Engineer: The surface this minibinder covers is one face of a helix, plus the neighboring strands and a loop, on a chemotaxis phosphatase CheX-like domain-containing protein from Bacillales.

The target sequence is: MASSTAEKQHSKAITLLLNGTNASMKNIIPLQHNTGKAEMQGNTFSMEYGVLIGITGDVGGKLVLSGHSNTFRAIGKAMFGMPLEDDMLPSFSGELGNMIAGGLSTFISANEVHINITAPTLLQGNTVISGYKLAIKVTTAFEQAGDLSVYLMLD

The starting binder is: MVEPFLEEDEDGKLYAVAENDGKEIMKKEVPKDAELLDPYFYNPDNDSVTVFIEIDGKIRLYSN

Folding the sequences together gives this model.
């Protein structure tokens, strides 16, 4: 029965990670939004700009936020009320990732699942991501900013 | 509370169904050998849900 218990814990964690990240992102970003459907990714996915955050603890994986760099700039403008300076985009992108992952961690802790969040890694340029067992993508369109995609990658 | 489940109709067709507080919010026909997995994604903005279905050892996502 250990595998059945581990499967129930893993399934609970997937639900909490998906729904918790969505809730955290919407709570942090002060823009009207429209969230699309969750989509399974193939063996790889590609991106040009984003932030990767590692997840360890009761469940292992990675959280990736991806979108156009101008989408991140617009989100920063909405959050701070003024445009980001040109060289602040990478730092802001990392901090946005930290804030979203922190909100996620708080959300799932309330449901008795405990994770640790790594420092954010900025991804720039044509990046191909692989090496996961499962990757789920959810894209949210933020008014005036554009699409921000969240990838949940599970080991 | 969101509750996904499988339902078979009188013609033998199998459906992935999701309810929120007892109200049906999704019903999608799935292959007869489909198995419902426990994870789901729920978007409260429009009561949309995505469920995880296993068919022949592979996971597919079904959404309204």
């Amino acid at each position: 029965m250990a595998s059945s218990t581990a499967e129930k814990q893993h399934s609970k964690a997937i639900t909490l990670l998906l729904n918790g990240t969505n809730a955290s992102m919407k709570n942090i970003i002060p823009l009207q939004h429209n969230t699309g459907k969750a989509e399974m990714q193939g063996n790889t996915f590609s991106m040009e700009y984003g932030v990767l955050i590692g997840i360890t603890g009761d469940v292992g994986g990675k959280l990736v936020l991806s979108g156009h760099s101008n989408t991140f700039r617009a989100i920063g403008k909405a959050m701070f009320g003024m445009p980001l300076e040109d060289d602040m985009l990478p730092s802001f992108s990392g901090e946005l990732g930290n804030m979203i992952a922190g909100g996620l961690s708080t959300f799932i802790s309330a449901n008795e699942v405990h994770i640790n969040i790594t420092a954010p890694t900025l991804l720039q340029g044509n990046t191909v991501i692989s090496g996961y067992k499962l990757a789920i993508k959810v894209t949210t369109a933020f008014e005036q900013a554009g699409d921000l995609s969240v990838y949940l990658m599970l080991d | 509370m969101v509750e996904p489940f499988l339902e078979e109709d009188e013609d033998g067709k199998l459906y992935a169904v999701a309810e929120n507080d007892g109200k049906e919010i999704m019903k999608k026909e799935v292959p007869k050998d489909a198995e419902l997995l426990d994870p789901y994604f729920y978007n409260p903005d429009n009561d949309s849900v995505t469920v995880f279905i296993e068919i022949d050892g592979k996971i597919r996502l079904y959404s309204n």

How do they meet?

Analyst: Every structure and binding outcome here is computed, not measured. The binder's fourth strand and the loop before it lie along the target helix, with binder Phe41 reaching between helix and strands. The binder's fifth and sixth strands cover the target loop around Lys37 to Met40. Each round makes one substitution in the current lead, the best design so far.

Engineer: What does p.Leu61Glu do in the sixth strand?

Analyst: Computed binding goes up sharply, and this becomes the current lead. Leucine rests against target Ala38, Glu39 and Met40. Glutamate still touches Glu39 and adds a hydrogen bond to the Met40 backbone, suggesting that this loop edge suits a polar partner. Among other adjustments, binder Asp38 gains a hydrogen bond to target Ser11.

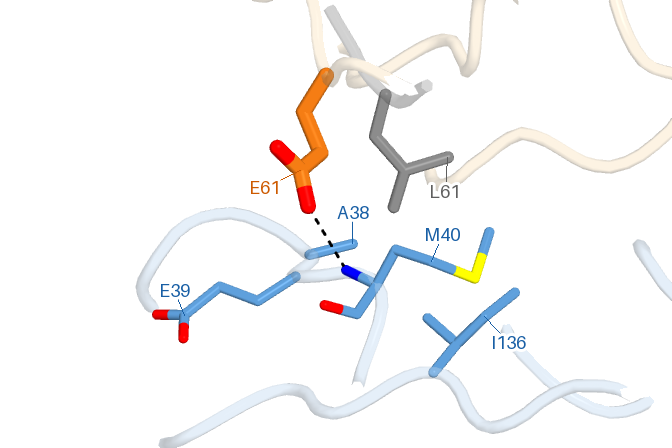
In p.Leu61Glu, the old side chain is gray, the new one orange, and target Ala38, Glu39, Met40 and Ile136 blue. Only one of the repeated predictions is pictured each time, with dashes for its possible hydrogen bonds; the discussion ignores those that don't recur across predictions.

Engineer: And p.Ile59Leu, on the same strand?

Analyst: It sends computed binding down, so isoleucine stays. Both isomers lean on target Met40, leaving the loss unexplained by contacts. Isoleucine branches closer to the backbone, which may suit a strand better.

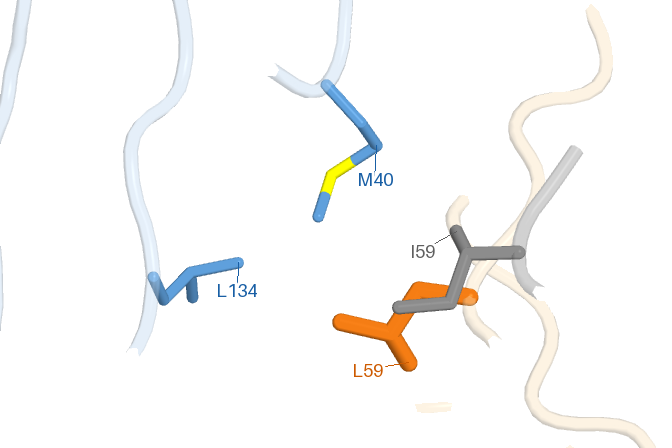
The p.Ile59Leu site is shown with target Met40 and Leu134.

Engineer: What about p.Tyr40Ser, just before the fourth strand?

Analyst: Computed binding falls a long way. Serine keeps the backbone hydrogen bonds to target Thr15 and Asn19, but trades tyrosine's packing against Thr15 for another hydrogen bond, and the binder shifts. The ring probably helps seat it on the helix.

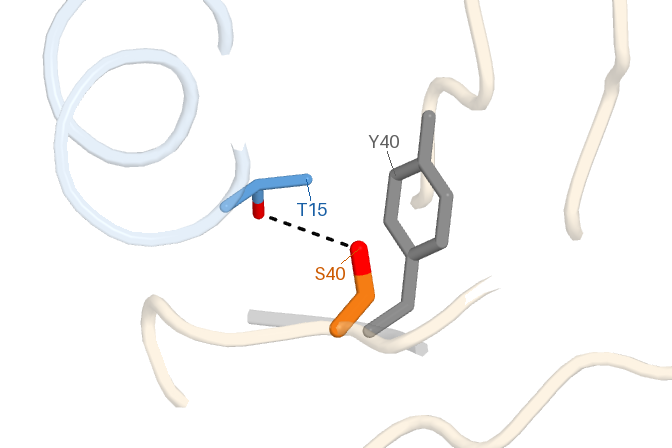
Target Thr15 appears beside p.Tyr40Ser.

Engineer: How does p.Asp45Ala fare, in the loop after that strand?

Analyst: There is a large drop in computed binding. Aspartate forms a salt bridge with target Lys26 and a hydrogen bond with His33. Alanine's methyl group can do neither and finds no lasting contact, which likely accounts for the loss.

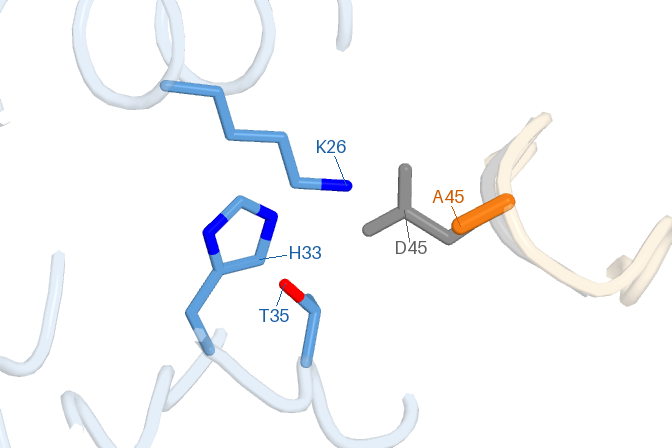
This view of p.Asp45Ala includes target Lys26, His33 and Thr35.

Engineer: Within the fourth strand, what follows from p.Tyr42Gln?

Analyst: Computed binding goes down steeply. The backbone hydrogen bond to target Asn19 survives, but the neighbors rearrange: binder Asn43 loses its hydrogen bond to target Lys26, while binder Pro44 and Asp45 pick up target Thr35. Tyrosine may act indirectly, holding this stretch in position.

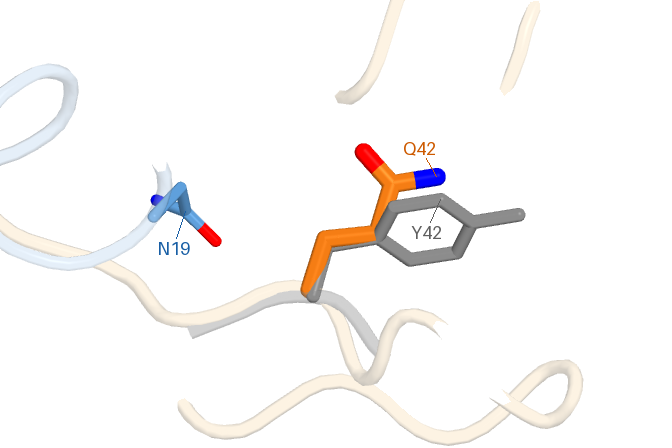
The p.Tyr42Gln substitution is drawn with target Asn19.

Engineer: And p.Tyr42Ile at the same place?

Analyst: That also lowers computed binding, so tyrosine remains. The backbone bond again persists and the same rearrangement appears, consistent with a positioning role for the ring. Binder Asp45 additionally loses its salt bridge to target Lys26, so the contacts do not explain why isoleucine costs less than glutamine.

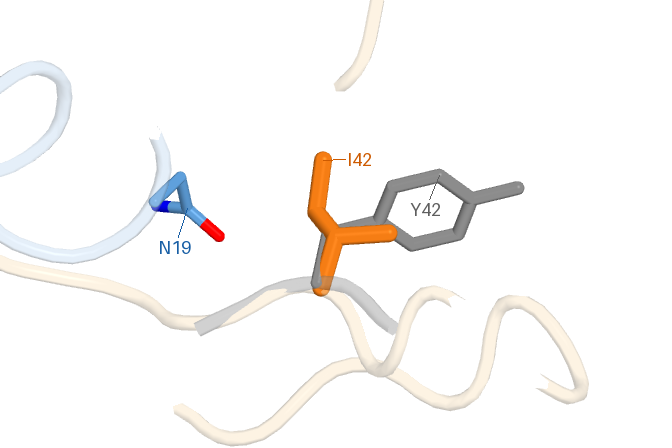
Target Asn19 is shown next to p.Tyr42Ile.

Engineer: Back in the preceding loop, what does p.Tyr40Lys give?

Analyst: A steep fall in computed binding. The prediction cannot place the binder reliably, so there are no new contacts to read. Since neither a small polar residue nor a long charged one replaces tyrosine, its broad ring against target Thr15 seems to matter.

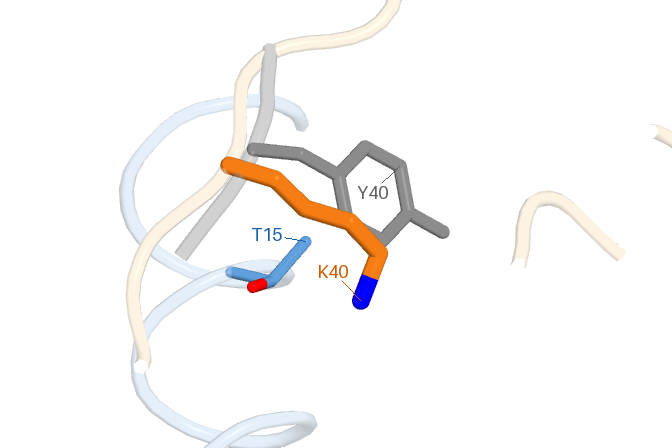
A close-up shows p.Tyr40Lys and target Thr15.

Engineer: What happens with p.Asn64Glu at the binder's C terminus?

Analyst: Computed binding is about level, and the current lead stands. Asparagine only grazes target Lys37 in this lead, and glutamate makes no persistent contact. An opposite charge nearby does not guarantee a salt bridge, perhaps especially at a mobile chain end.

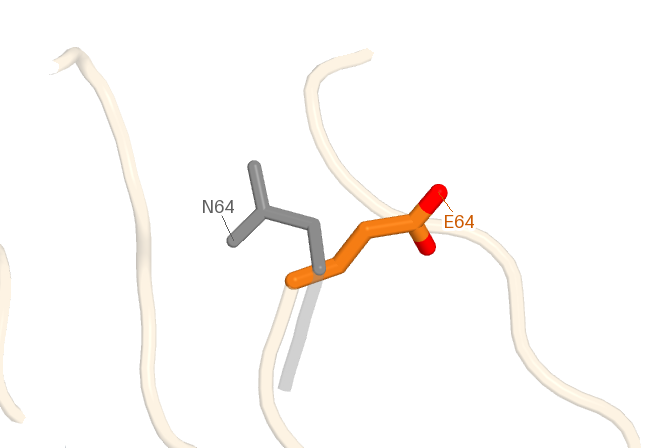
The p.Asn64Glu site has no target residue near enough to draw.

Engineer: How about p.Phe52Tyr in the fifth strand?

Analyst: Computed binding drops heavily. Phenylalanine nestles against target Ala38, Met40 and Ile136, whereas the tyrosine variant has no dependable docking arrangement. The added hydroxyl plausibly lacks room or a hydrogen-bond partner in this nonpolar patch.

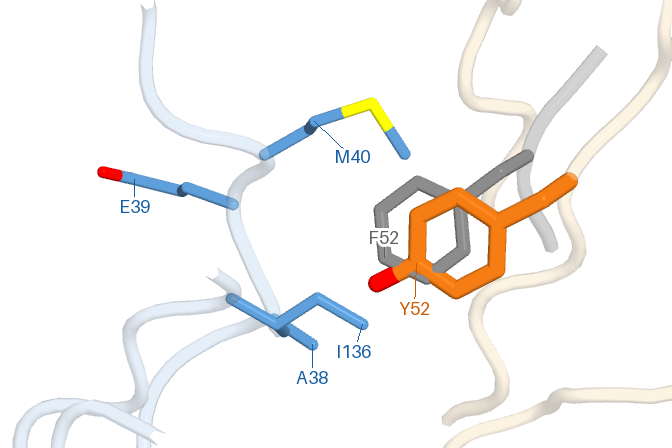
Target Ala38, Glu39, Met40 and Ile136 are drawn around p.Phe52Tyr.

Engineer: And p.Ser63Glu, toward the end of the sixth strand?

Analyst: It leaves computed binding essentially unchanged, and serine is retained. Either residue lies against target Lys37, with no salt bridge from glutamate. The hydrogen bond from binder Asp38 to target Ser11 disappears without an evident net cost.

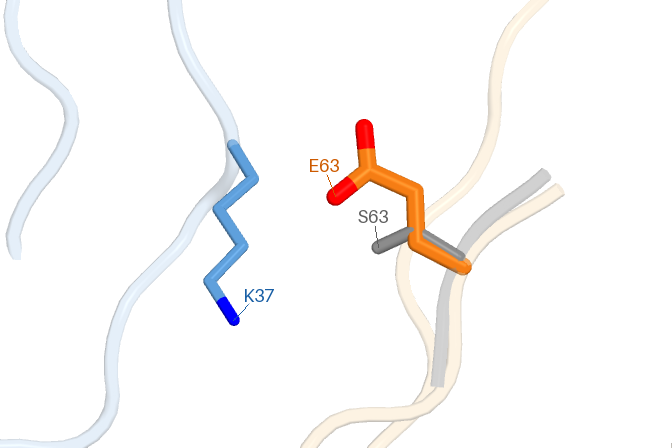
The p.Ser63Glu substitution appears with target Lys37.

Engineer: What does p.Asp38Val do, in the loop leading to the fourth strand?

Analyst: Computed binding goes down. Valine keeps aspartate's contact with target Ser11 but cannot make its side-chain hydrogen bond. That bond just proved dispensable in another variant, so aspartate's polarity or effect on loop shape may also count.

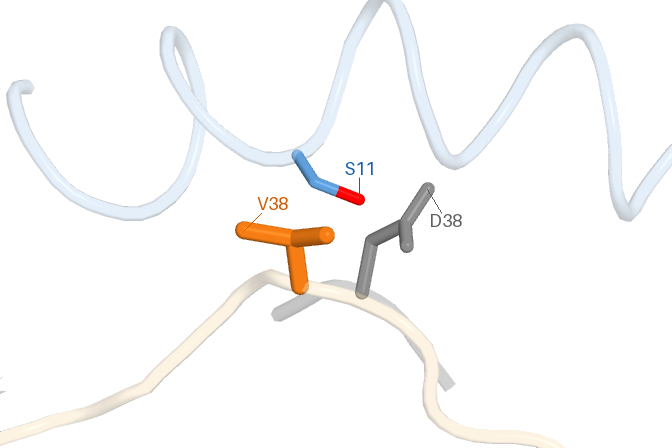
Target Ser11 is pictured alongside p.Asp38Val.

Engineer: Returning to the sixth strand, what about p.Glu61Arg?

Analyst: This takes computed binding down, so glutamate is kept. Arginine lies against target Lys37, giving up the Glu39 contact and the bond to the Met40 backbone. Like leucine, it lacks glutamate's hydrogen-bond acceptors, which may be what this spot favors.

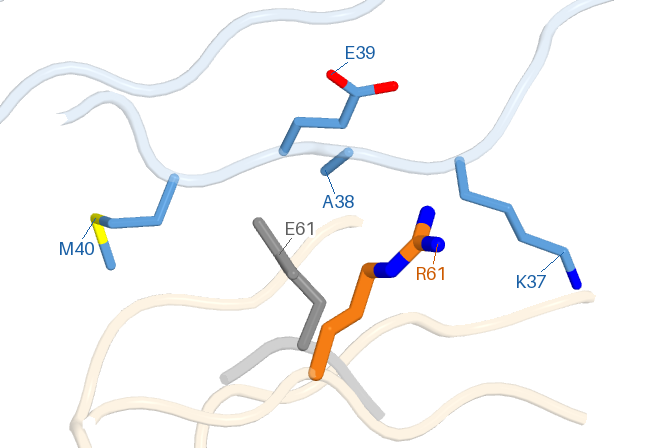
The view of p.Glu61Arg shows target Lys37, Ala38, Glu39 and Met40.

Engineer: What comes of p.Phe52Leu in the fifth strand?

Analyst: Computed binding goes far down. Leucine reaches target Met40 but misses Ala38 and Ile136, and binder Glu61 loses its bond to the Met40 backbone. Together with the tyrosine result, this suggests a need for both the reach of a ring and a nonpolar tip.

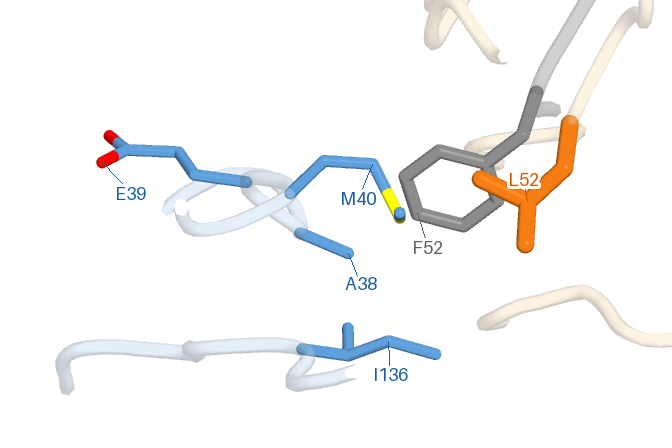
Here p.Phe52Leu is shown among target Ala38, Glu39, Met40 and Ile136.

Engineer: And the loop substitution p.Asp38Ile?

Analyst: The fall in computed binding is large. Isoleucine loses the hydrogen bond and only brushes target Ser11, although binder Pro39 gains contact with target Thr15. As with valine, a branched hydrophobic side chain seems poorly matched to this polar spot.

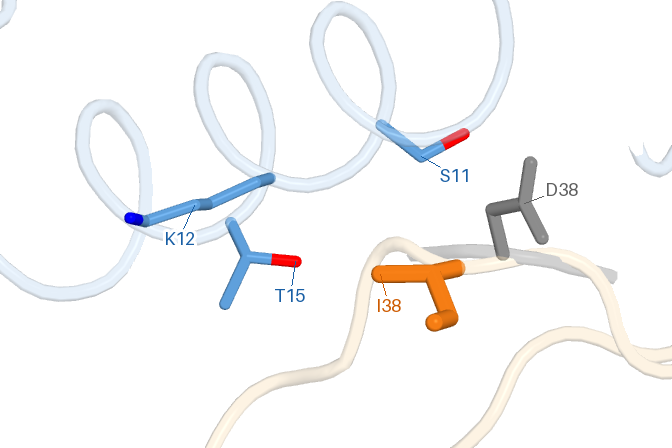
Target Ser11, Lys12 and Thr15 accompany p.Asp38Ile.

Engineer: Over in the second strand, what does p.Asn20Leu do?

Analyst: Computed binding holds roughly steady, and the substitution is not carried forward. Neither residue stays in touch with the target. A backbone hydrogen bond appears between binder Asp38 and target Thr15, with no apparent benefit.

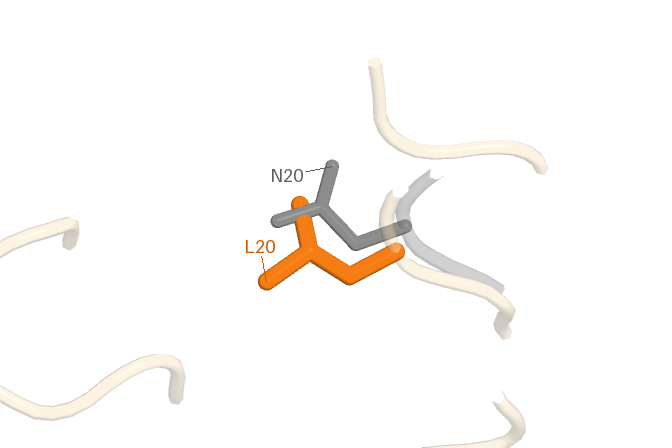
The p.Asn20Leu site is shown with no target residue in drawing range.

Engineer: How does p.Phe41Trp fare in the fourth strand?

Analyst: Computed binding plunges. Phenylalanine fits among target Leu18, Asn22, Thr35, Ala38 and Val138, while tryptophan yields no trustworthy placement of the binder. A reasonable inference is that the double ring is too large for the pocket.

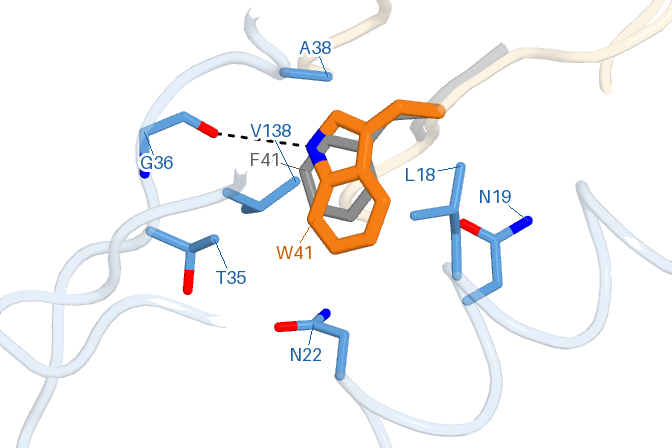
Target residues around p.Phe41Trp include Leu18, Asn22, Thr35, Ala38 and Val138.

Engineer: What about p.Pro39Ala, in the loop before that strand?

Analyst: Computed binding goes up by a wide margin, making this the current lead, with Glu61 retained. Proline touches only target Ile14, while alanine contacts both Ser11 and Ile14. Binder Phe41 gains target Asn19, and binder Phe52 gains Ile14. Removing proline's rigid ring may let the binder settle better against the helix. The gain comes even though binder Asp38 loses its hold on Ser11 and binder Glu54 approaches the like-charged target Glu7.

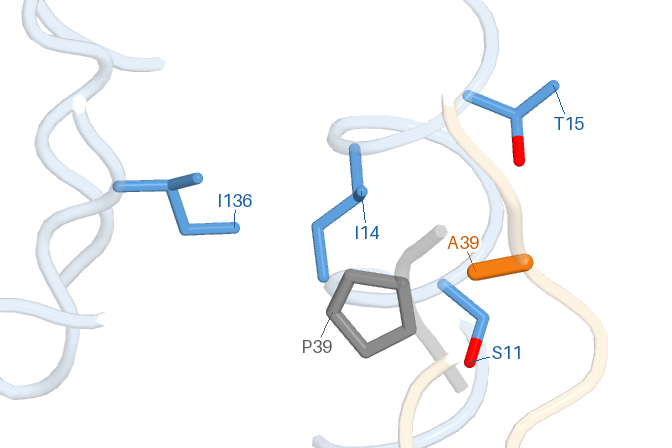
The p.Pro39Ala close-up includes target Ser11, Ile14, Thr15 and Ile136.

Engineer: Next door, what does p.Asp38Tyr do?

Analyst: It brings computed binding down, so aspartate stays. In this lead, aspartate merely skims target Ser11 and Thr15, whereas tyrosine reaches Ser3 and Lys8. Among other shifts, binder Phe52 trades target Ile14 for Leu18, and binder Glu61 loses its bond to the target Met40 backbone. New contacts at the rim may come at the expense of better ones elsewhere.

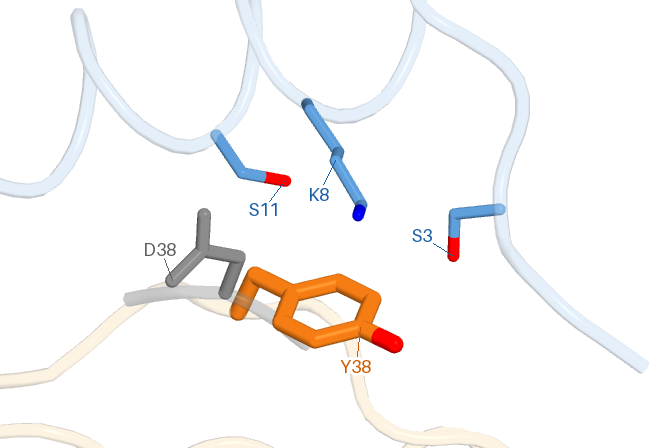
Target Ser3, Lys8 and Ser11 are displayed with p.Asp38Tyr.

Engineer: Which design comes out best overall?

Analyst: The one carrying p.Pro39Ala/p.Leu61Glu. Its computed binding is far above that of the start, and its interface is predicted with confidence.

Its sequence is: MVEPFLEEDEDGKLYAVAENDGKEIMKKEVPKDAELLDAYFYNPDNDSVTVFIEIDGKIREYSN

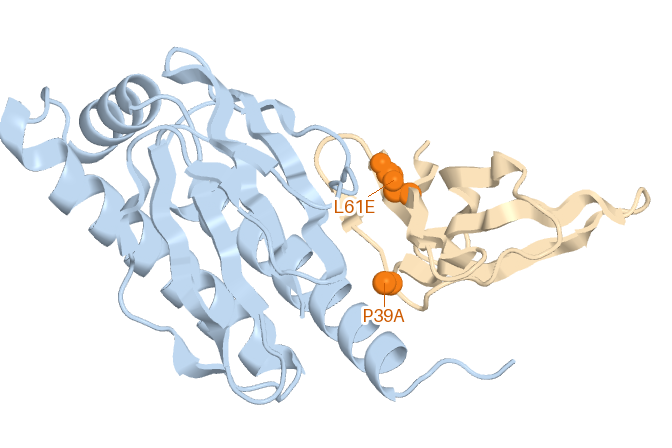
The whole complex shows the target in pale blue, the binder in pale orange, and the p.Pro39Ala/p.Leu61Glu side chains as orange spheres.

Engineer: So what does this target want from a binder?

Analyst: The predictions favor two closely fitted nonpolar rings: binder Phe41 in the pocket by target Leu18 and Val138, and binder Phe52 against target Ile14, Met40 and Ile136. Along the helix, they favor a small alanine at binder position 39, plus Tyr40 and Tyr42, whose side chains seem to matter even though their hydrogen bonds come from the backbone.

Polar anchors flank that core. Binder Asn43 and Asp45 engage target Lys26, with Asp45 also reaching His33, and binder Glu61 bonds to the target Met40 backbone. The binder's Asp38 and Ile59 are preferred over the alternatives tried.

On the binder, the predictions argue against enlarging Phe41, shrinking Phe52 or giving it a hydroxyl, replacing those tyrosine rings, removing the acidic groups at 45 or 61, and putting bulky or branched hydrophobic groups at 38. Extra acids at the C-terminal end, or leucine at position 20, bring no computed gain.